Side-chain replacements in a nanobody against an HPt domain

The surface covered by the nanobody was a largely helical face of the HPt domain-containing protein from Eggerthia catenaformis. It included phenylalanines on a loop and a helix, several aliphatic side chains, and a scattering of polar and charged groups.

Target sequence: MNKYEQHGINYQEAMNRFFQDEDLYVSFLKKFPNDPSYNELIHALNKHDFVHAFEAAHKLKGVTGNLSLKTLYSNVCILVEELRCQNNTDYDRLMKPITSSYLKIIDFIHTL

Starting nanobody (VHH, 112 residues): EVQLVESGGGLVQAGGSLRLSCVASGILDDGTVLAWYRQPPGNERDWVATINEKRTAYADSVKGRFTVSRDNAKNTLYLQMNSLEPEDTATYYCWDGGENIWGQGTLVTVSS

The predicted pose of the binder on its target:
């Protein structure tokens, strides 16, 4: 298992989308820490602003899907559906795996 | 800031063709990676094609039927869709990978 798969990335999917060009893909990965969606999601949930939380979570789902960050993407998908349905649920519990996988991918990107 | 506007969607019979356009309101440089995605009704957004200045990549489901191209002088991304089938029914979105910006989408409906 290559280093990308070990860190929750669907590497073959990424290569299919990025011309089999690893350096190009890495250049886009390096932009991910600057994407504001995760921080916007945290701030919106802290304020109980669930409309803005849904918008931020949906943006985070989009960028993680486009970059083939499969682990973080899957965790965010669960949260997006709960917010879309306006379910009365424990969002702190759903955020634990999101925050864990987010920090893991950020740390991995910094090694590149 | 880049804004993206898709157009060219509509109703078409199976076997027919459509050409989608995506006009960018900002500056597109040579390194810009642009893509088409589609979201079938009730399903997740799927990758369709990616293009940069010299290279294109396609999802297996559209290879040989769809052609992505760009005209930098017009800041426009195109998707030529031929031999359309009902499973191509979706809202089609363009994506700017550098800014992580989506358009609002254009609906394509393929009738049998």
């Amino acid at each position: 298992m290559n280093k990308y798969e070990q860190h929750g990335i669907n590497y073959q999917e990424a290569m299919n989308r990025f011309f089999q060009d690893e350096d190009l893909y890495v250049s886009f990965l390096k932009k991910f820490p600057n994407d504001p969606s995760y921080n916007e999601l945290i701030h919106a949930l802290n304020k109980h602003d669930f409309v803005h939380a849904f918008e931020a979570a949906h943006k985070l789902k989009g960028v993680t899907g486009n970059l083939s960050l499969k682990t973080l993407y899957s965790n965010v998908c669960i949260l997006v559906e709960e917010l879309r349905c306006q379910n009365n649920t424990d969002y702190d519990r759903l955020m634990k795996p999101i925050t864990s996988s987010y920090l893991k991918i950020i740390d991995f990107i910094h090694t590149l | 800031e880049v804004q993206l506007v898709e157009s060219g969607g509509g109703l078409v019979q199976a076997g027919g063709s459509l050409r989608l356009s995506c006009v960018a309101s900002g500056i597109l440089d040579d390194g810009t990676v642009l893509a088409w995605y589609r979201q079938p009704p009730g399903n997740e957004r799927d990758w369709v094609a990616t293009i940069n200045e010299k290279r294109t990549a396609y999802a297996d489901s559209v290879k040989g039927r769809f052609t992505v191209s760009r005209d930098n002088a017009k800041n426009t991304l195109y998707l030529q869709m031929n031999s359309l089938e009902p499973e191509d029914t979706a809202t089609y979105y363009c994506w700017d990978g550098g800014e992580n910006i989506w358009g609002q989408g254009t609906l394509v409906t393929v009738s049998s």

Residues are numbered sequentially along each chain, without an antibody numbering scheme. All structures and outcomes described here came from model predictions, and none from experiment.

In the starting complex, CDR1 residue V33 lay against target L24 and F28. From CDR2, T50, N52, R55 and A57 gathered around target F19, while T50 also hydrogen-bonded to the backbone of target R17 and R55 formed a salt bridge with target D21. In CDR3, W95 rested on target N66, and N100 touched target V63 and hydrogen-bonded to target D35. The framework took part too: Y37 and W102 met target N66, W47 met target R17, and E44 paired with target K61.

Each variant was built on the best design so far, called the template, and compared with it. Replacements always refer to the binder.

Variant 1. G31N was predicted to be neutral. This CDR1 glycine had no steady contact with the target, and the asparagine only grazed target F28. The added amide apparently sat too far out to contribute, and the starting design remained the template.

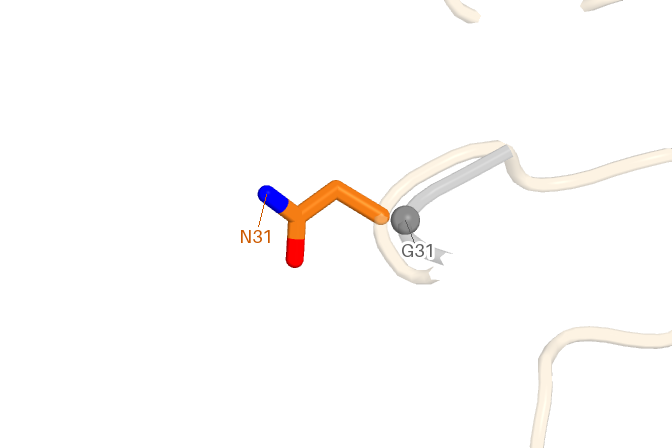
Close-up of G31N with the old side chain in gray and the new one in orange; target residues, blue in these close-ups, are too distant to be drawn here. The close-ups each come from a single predicted structure, whose polar contacts are dashed; the description keeps to bonds found in a majority of the models.

Variant 2. G98N, in CDR3, was predicted to stabilize the complex. The glycine had only brushed target F28 and K31, whereas the asparagine settled against F28. A small amide can lie against an aromatic ring, and it probably covered surface that glycine left open. Replacing glycine may also have made the loop less mobile. This variant became the template.

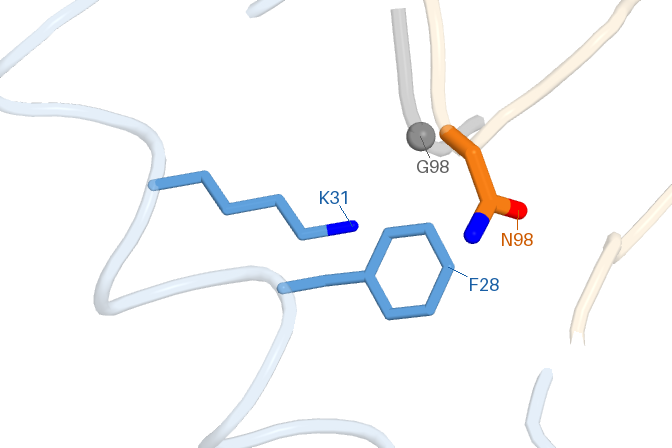
G98N with target F28 and K31.

Variant 3. Together, N52V and N100D were predicted to be strongly deleterious. In the template, N52 lay on target F19 and N100 on target V63, but the variant could not be placed reliably on the target, so its contacts were unknown. An aspartate near target D35 could be repelled, and a branched valine might fit CDR2 poorly. Neither replacement was tried alone, and the pair was discarded.

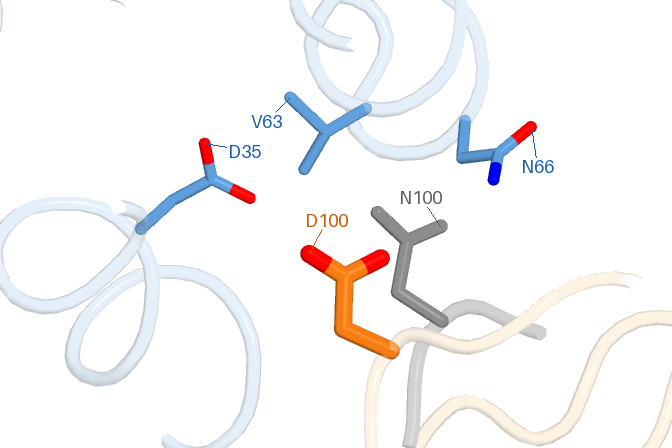
N100D with target D35, V63 and N66.

Variant 4. N100E gave a neutral prediction, leaving the template unchanged. The glutamate gave up the asparagine's contact with target V63 and brought a negative charge close to target D35. Both changes look unfavorable, so the contacts did not explain the tolerance. The result also argued against blaming charge alone for variant 3.

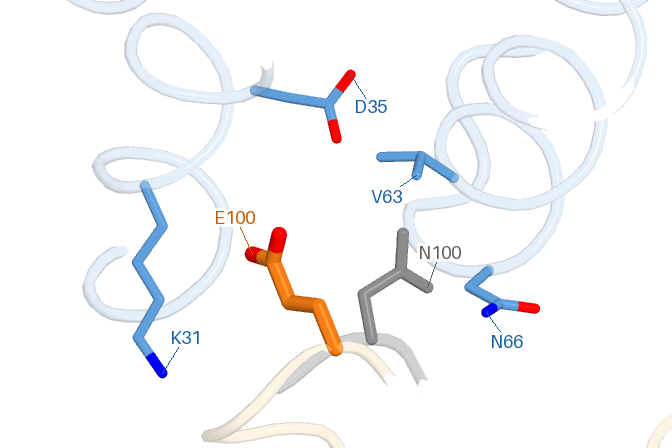
N100E with target K31, D35, V63 and N66.

Variant 5. The CDR2 pair I51V and A57M was predicted to destabilize the complex severely. Beforehand, I51 had skimmed target F19 and A57 had sat directly against it. Afterward, there was no dependable binding arrangement to inspect. Methionine needs much more room than alanine, making crowding plausible, although this variant alone could not separate the replacements. Neither was kept.

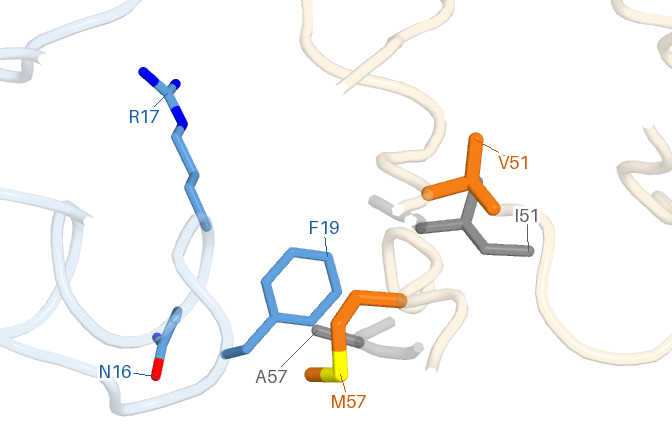
A57M and I51V with target N16, R17 and F19.

Variant 6. Combining R55G with T56Q was predicted to be highly deleterious. R55 had rested on target F19 and D21 and formed a salt bridge with the latter, while T56 had hardly reached F19. The variant's position on the target was too uncertain to assign contacts. Glycine can supply neither arginine's charge nor its packing surface, which made R55G the likelier cause, though T56Q could not be cleared. The template stayed.

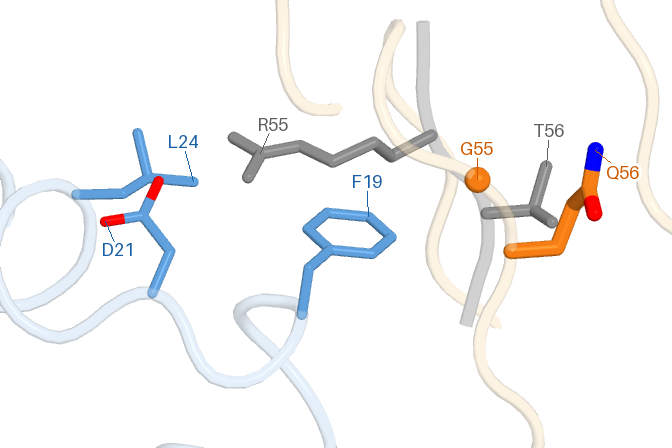
R55G and T56Q with target F19, D21 and L24.

Variant 7. T56L with N100K was predicted to destabilize the complex. Like the threonine before it, L56 made only marginal contact with target F19. The larger change came at position 100, where lysine left target V63, lay along target K31 and hydrogen-bonded to its backbone. That shift was the more obvious suspect, but the paired result could not establish it. Both replacements were dropped.

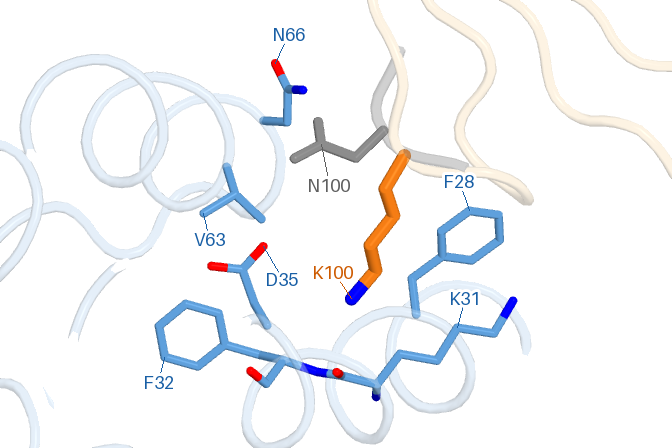
N100K with target F28, K31, F32, D35, V63 and N66.

Variant 8. For N52S, the prediction was neutral. Serine kept the contact that asparagine had made with target F19, although binder R55 no longer packed against target D21. The phenylalanine evidently did not require an amide at position 52, but the smaller side chain offered no reason to change the template.

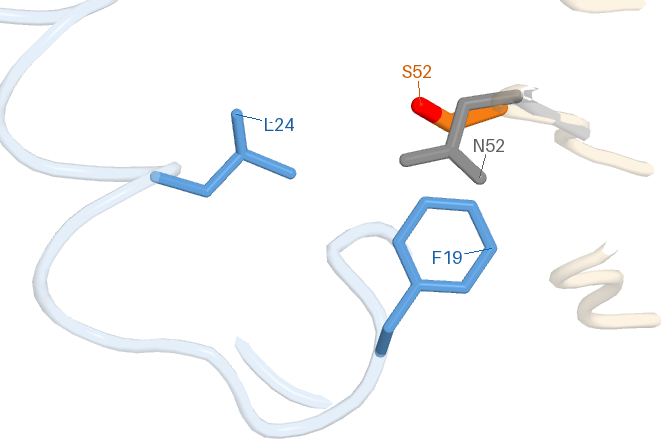
N52S with target F19 and L24.

Variant 9. On its own, N100K was predicted to be deleterious and was not retained. Lysine again exchanged target V63 for contact with target K31 and a hydrogen bond to its backbone. This replacement was therefore enough to account for variant 7. Since glutamate had also left V63 without penalty, the cost may have come from placing a positive side chain beside another lysine. A new hydrogen bond did not guarantee a better design.

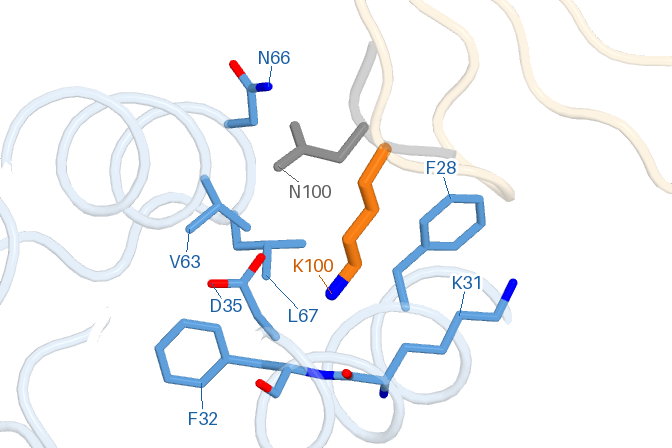
N100K with target F28, K31, D35, V63 and nearby residues.

Variant 10. T56W and G97V were jointly predicted to be neutral. Even tryptophan at position 56 only brushed target F19, as threonine had. In CDR3, valine reached target F18 and F28, where glycine had scarcely touched F28. Those hydrophobic contacts brought no net gain, perhaps because they were too modest or because the tryptophan offset them. The template was unchanged.

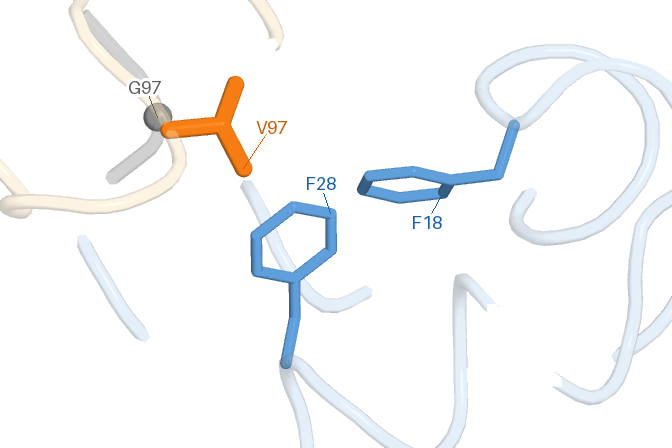
G97V with target F18 and F28.

Variant 11. R55K was predicted to destabilize the complex. Lysine still lay against target F19, but both the packing and the salt bridge with target D21 disappeared. Arginine reaches farther and its flat guanidinium group pairs well with a carboxylate, so geometry seemed to matter beyond positive charge. This also fitted the loss of arginine in variant 6. R55 stayed in the template.

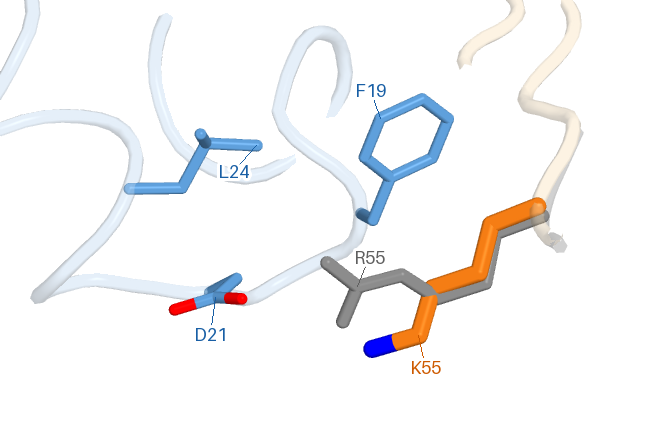
R55K with target F19, D21 and L24.

Variant 12. I51V alone was predicted to be neutral and was not adopted. Valine, like isoleucine, made only glancing contact with target F19, so removing one carbon changed little at the interface. This pointed to A57M as the main problem in variant 5, unless the two replacements were harmful only in combination.

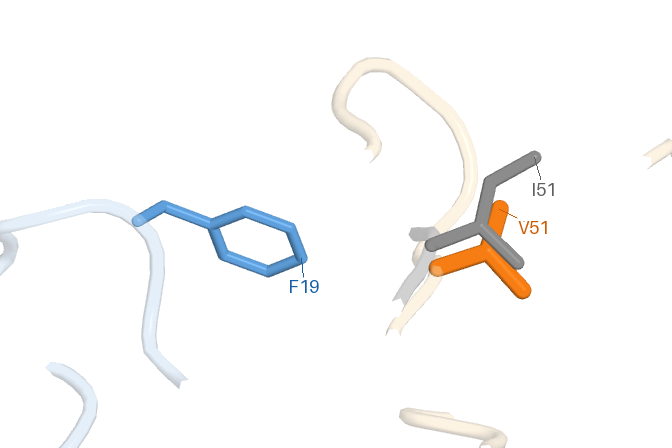
I51V with target F19.

Variant 13. Pairing R55K with N100I was predicted to be strongly destabilizing, and the variant was set aside. The template's R55 had engaged target F19 and D21, and its N100 had touched target V63, but no trustworthy arrangement emerged for the new side chains. The penalty exceeded that of R55K alone, suggesting an added cost from isoleucine, whose branched, nonpolar side chain may suit the neighborhood of target K31 and D35 poorly.

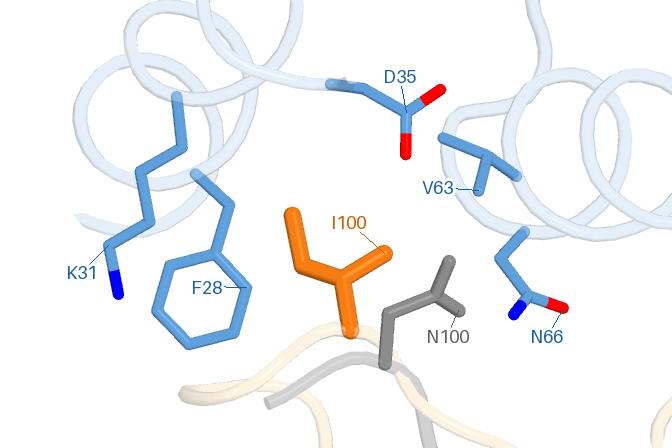
N100I with target F28, K31, D35, V63 and N66.

Variant 14. A deleterious effect was predicted for N98F. Asparagine had lain on target F28, but the phenylalanine rested on target K31 instead of pairing with that ring. Position 98 thus seemed to favor a modest side chain, with glycine reaching too little and phenylalanine too bulky for the same spot. The template kept N98.

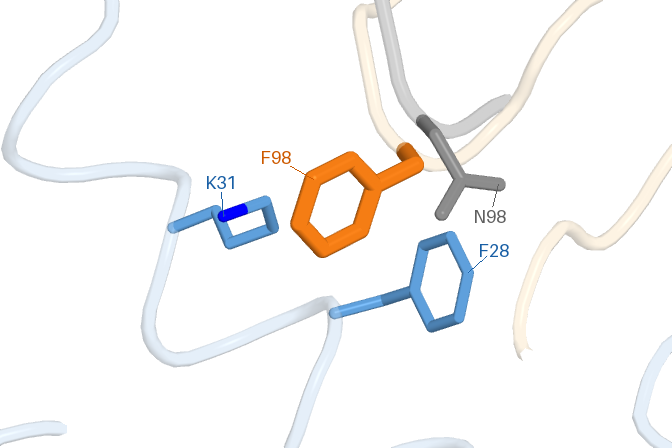
N98F with target F28 and K31.

Variant 15. V33L and N52D together were predicted to be beneficial. Valine had touched target L24 and F28; leucine kept F28, left L24 and extended to target F18 and F19. Aspartate lay against target F19, as asparagine had. Leucine's reach into the aromatic cluster offered an attractive explanation, but the gain belonged to the pair. Both replacements entered the template.

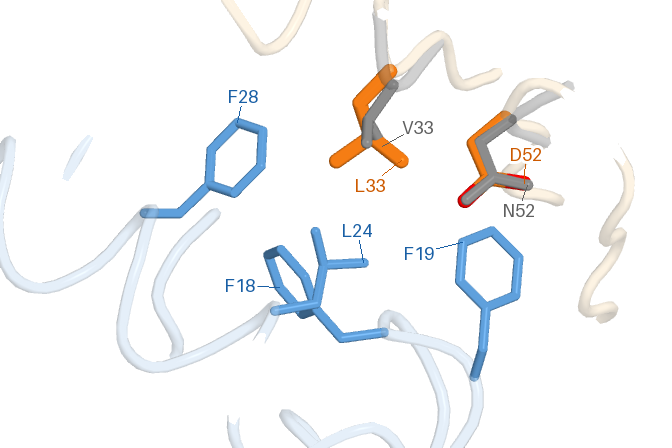
V33L and N52D with target F18, F19, L24 and F28.

Variant 16. The reversion L33V, with D52 still present, was predicted to be neutral. Valine returned to target L24 and F28, giving up target F18 and F19, and binder N98 lost its contact with F28. Because these losses had no clear cost, leucine alone could not be credited with the previous gain. D52 may have contributed, though its contacts did not show how. The template retained L33.

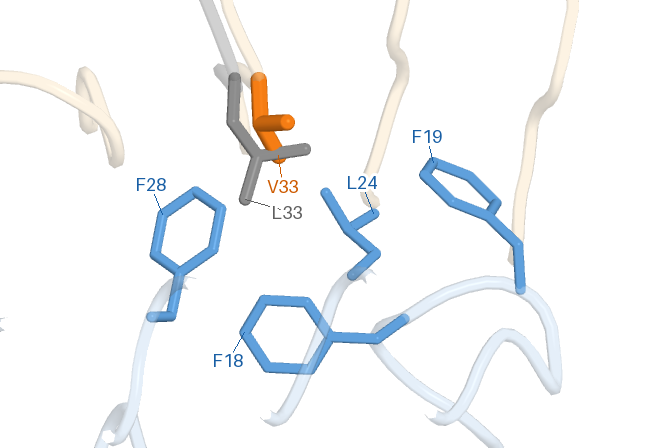
L33V with target F18, F19, L24 and F28.

Variant 17. G97F was predicted to stabilize the complex greatly. Where glycine had only grazed target F28, phenylalanine packed against target F18, F28 and N66. Elsewhere, binder Y37 regained packing on target N66, and binder W95 reached target V63. The ring probably filled space among the target's aromatic side chains and helped seat its neighbors. Valine had reached F18 and F28 in variant 10, on an earlier template and with T56W, but had not reached N66. F97 was carried forward.

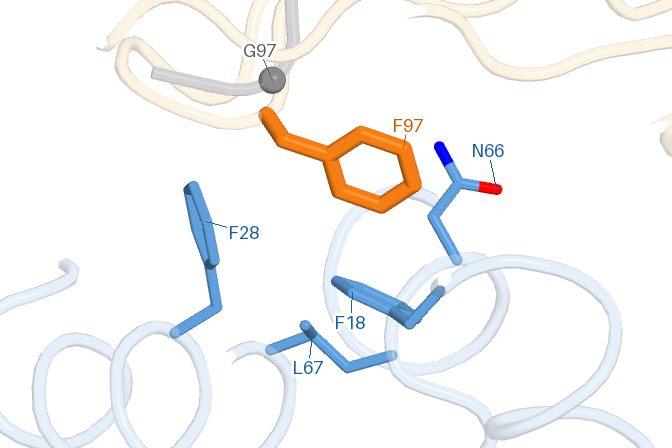
G97F with target F18, F28, N66 and L67.

Variant 18. T56S with A57L was predicted to be severely deleterious, and neither was kept. Position 56 remained marginal to target F19. Leucine preserved the alanine's contact with F19 and added target R17, but binder L33 lost F19 and binder W47 lost target N16. The larger side chain may have wedged the surfaces apart. That reading agreed with the methionine in variant 5, although T56S was never tested separately.

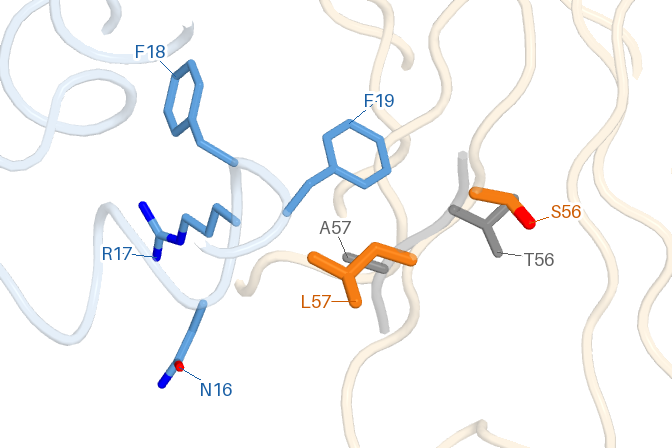
A57L and T56S with target N16, R17, F18 and F19.

Variant 19. I51V combined with D52Y was predicted to be neutral. Position 51 still only skimmed target F19. Tyrosine kept the aspartate's contact with F19 and added target L24, while binder F97 gained target L67. Position 52 apparently had room for a ring, but the extra contacts brought no clear benefit, and the template stood.

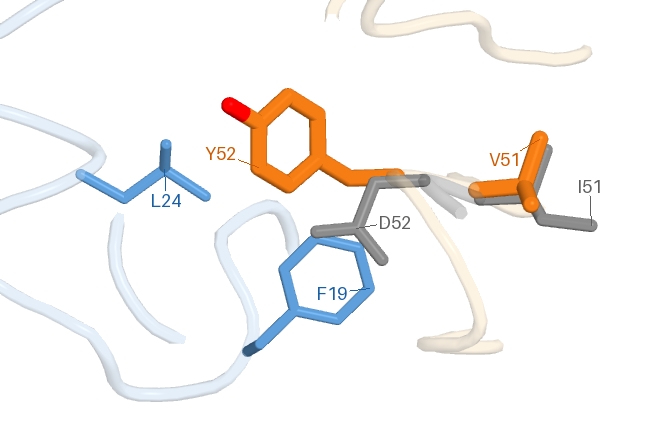
D52Y and I51V with target F19 and L24.

The best design overall was variant 17, carrying V33L, N52D, G97F and G98N. It was predicted to form a far more stable complex than the starting nanobody, and its interface was modelled with confidence.

Final sequence: EVQLVESGGGLVQAGGSLRLSCVASGILDDGTLLAWYRQPPGNERDWVATIDEKRTAYADSVKGRFTVSRDNAKNTLYLQMNSLEPEDTATYYCWDFNENIWGQGTLVTVSS

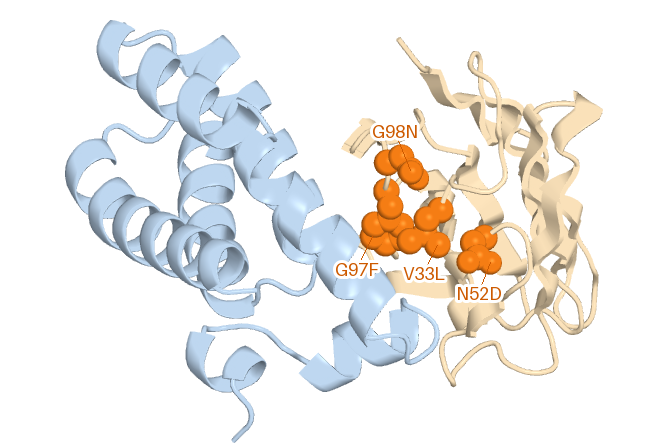
The final complex, with the target in pale blue, the binder in pale orange and side chains that differ from the start as orange spheres.

Against this target, the predictions favored covering its F18, F19 and F28 with side chains of suitable size. The clearest gain came from phenylalanine at binder position 97, beside a compact asparagine at 98. Leucine or valine served at 33. Around target F19, the predictions favored arginine at binder position 55, paired with target D21, and alanine at 57. Position 52 was more permissive, accepting aspartate, asparagine, serine or tyrosine in the settings tried, while 31, 51 and 56 offered little.

Asparagine at binder position 100 suited target V63 and D35, although glutamate was tolerated. Binder Y37, W95 and W102 around target N66, W47 and T50 at target R17, and E44 opposite target K61 also carried the final interface, but were never varied. The predictions argued against replacing R55 even with lysine, placing phenylalanine at 98 or lysine at 100, and, on the evidence of paired replacements, adding bulk at 57 or isoleucine at 100.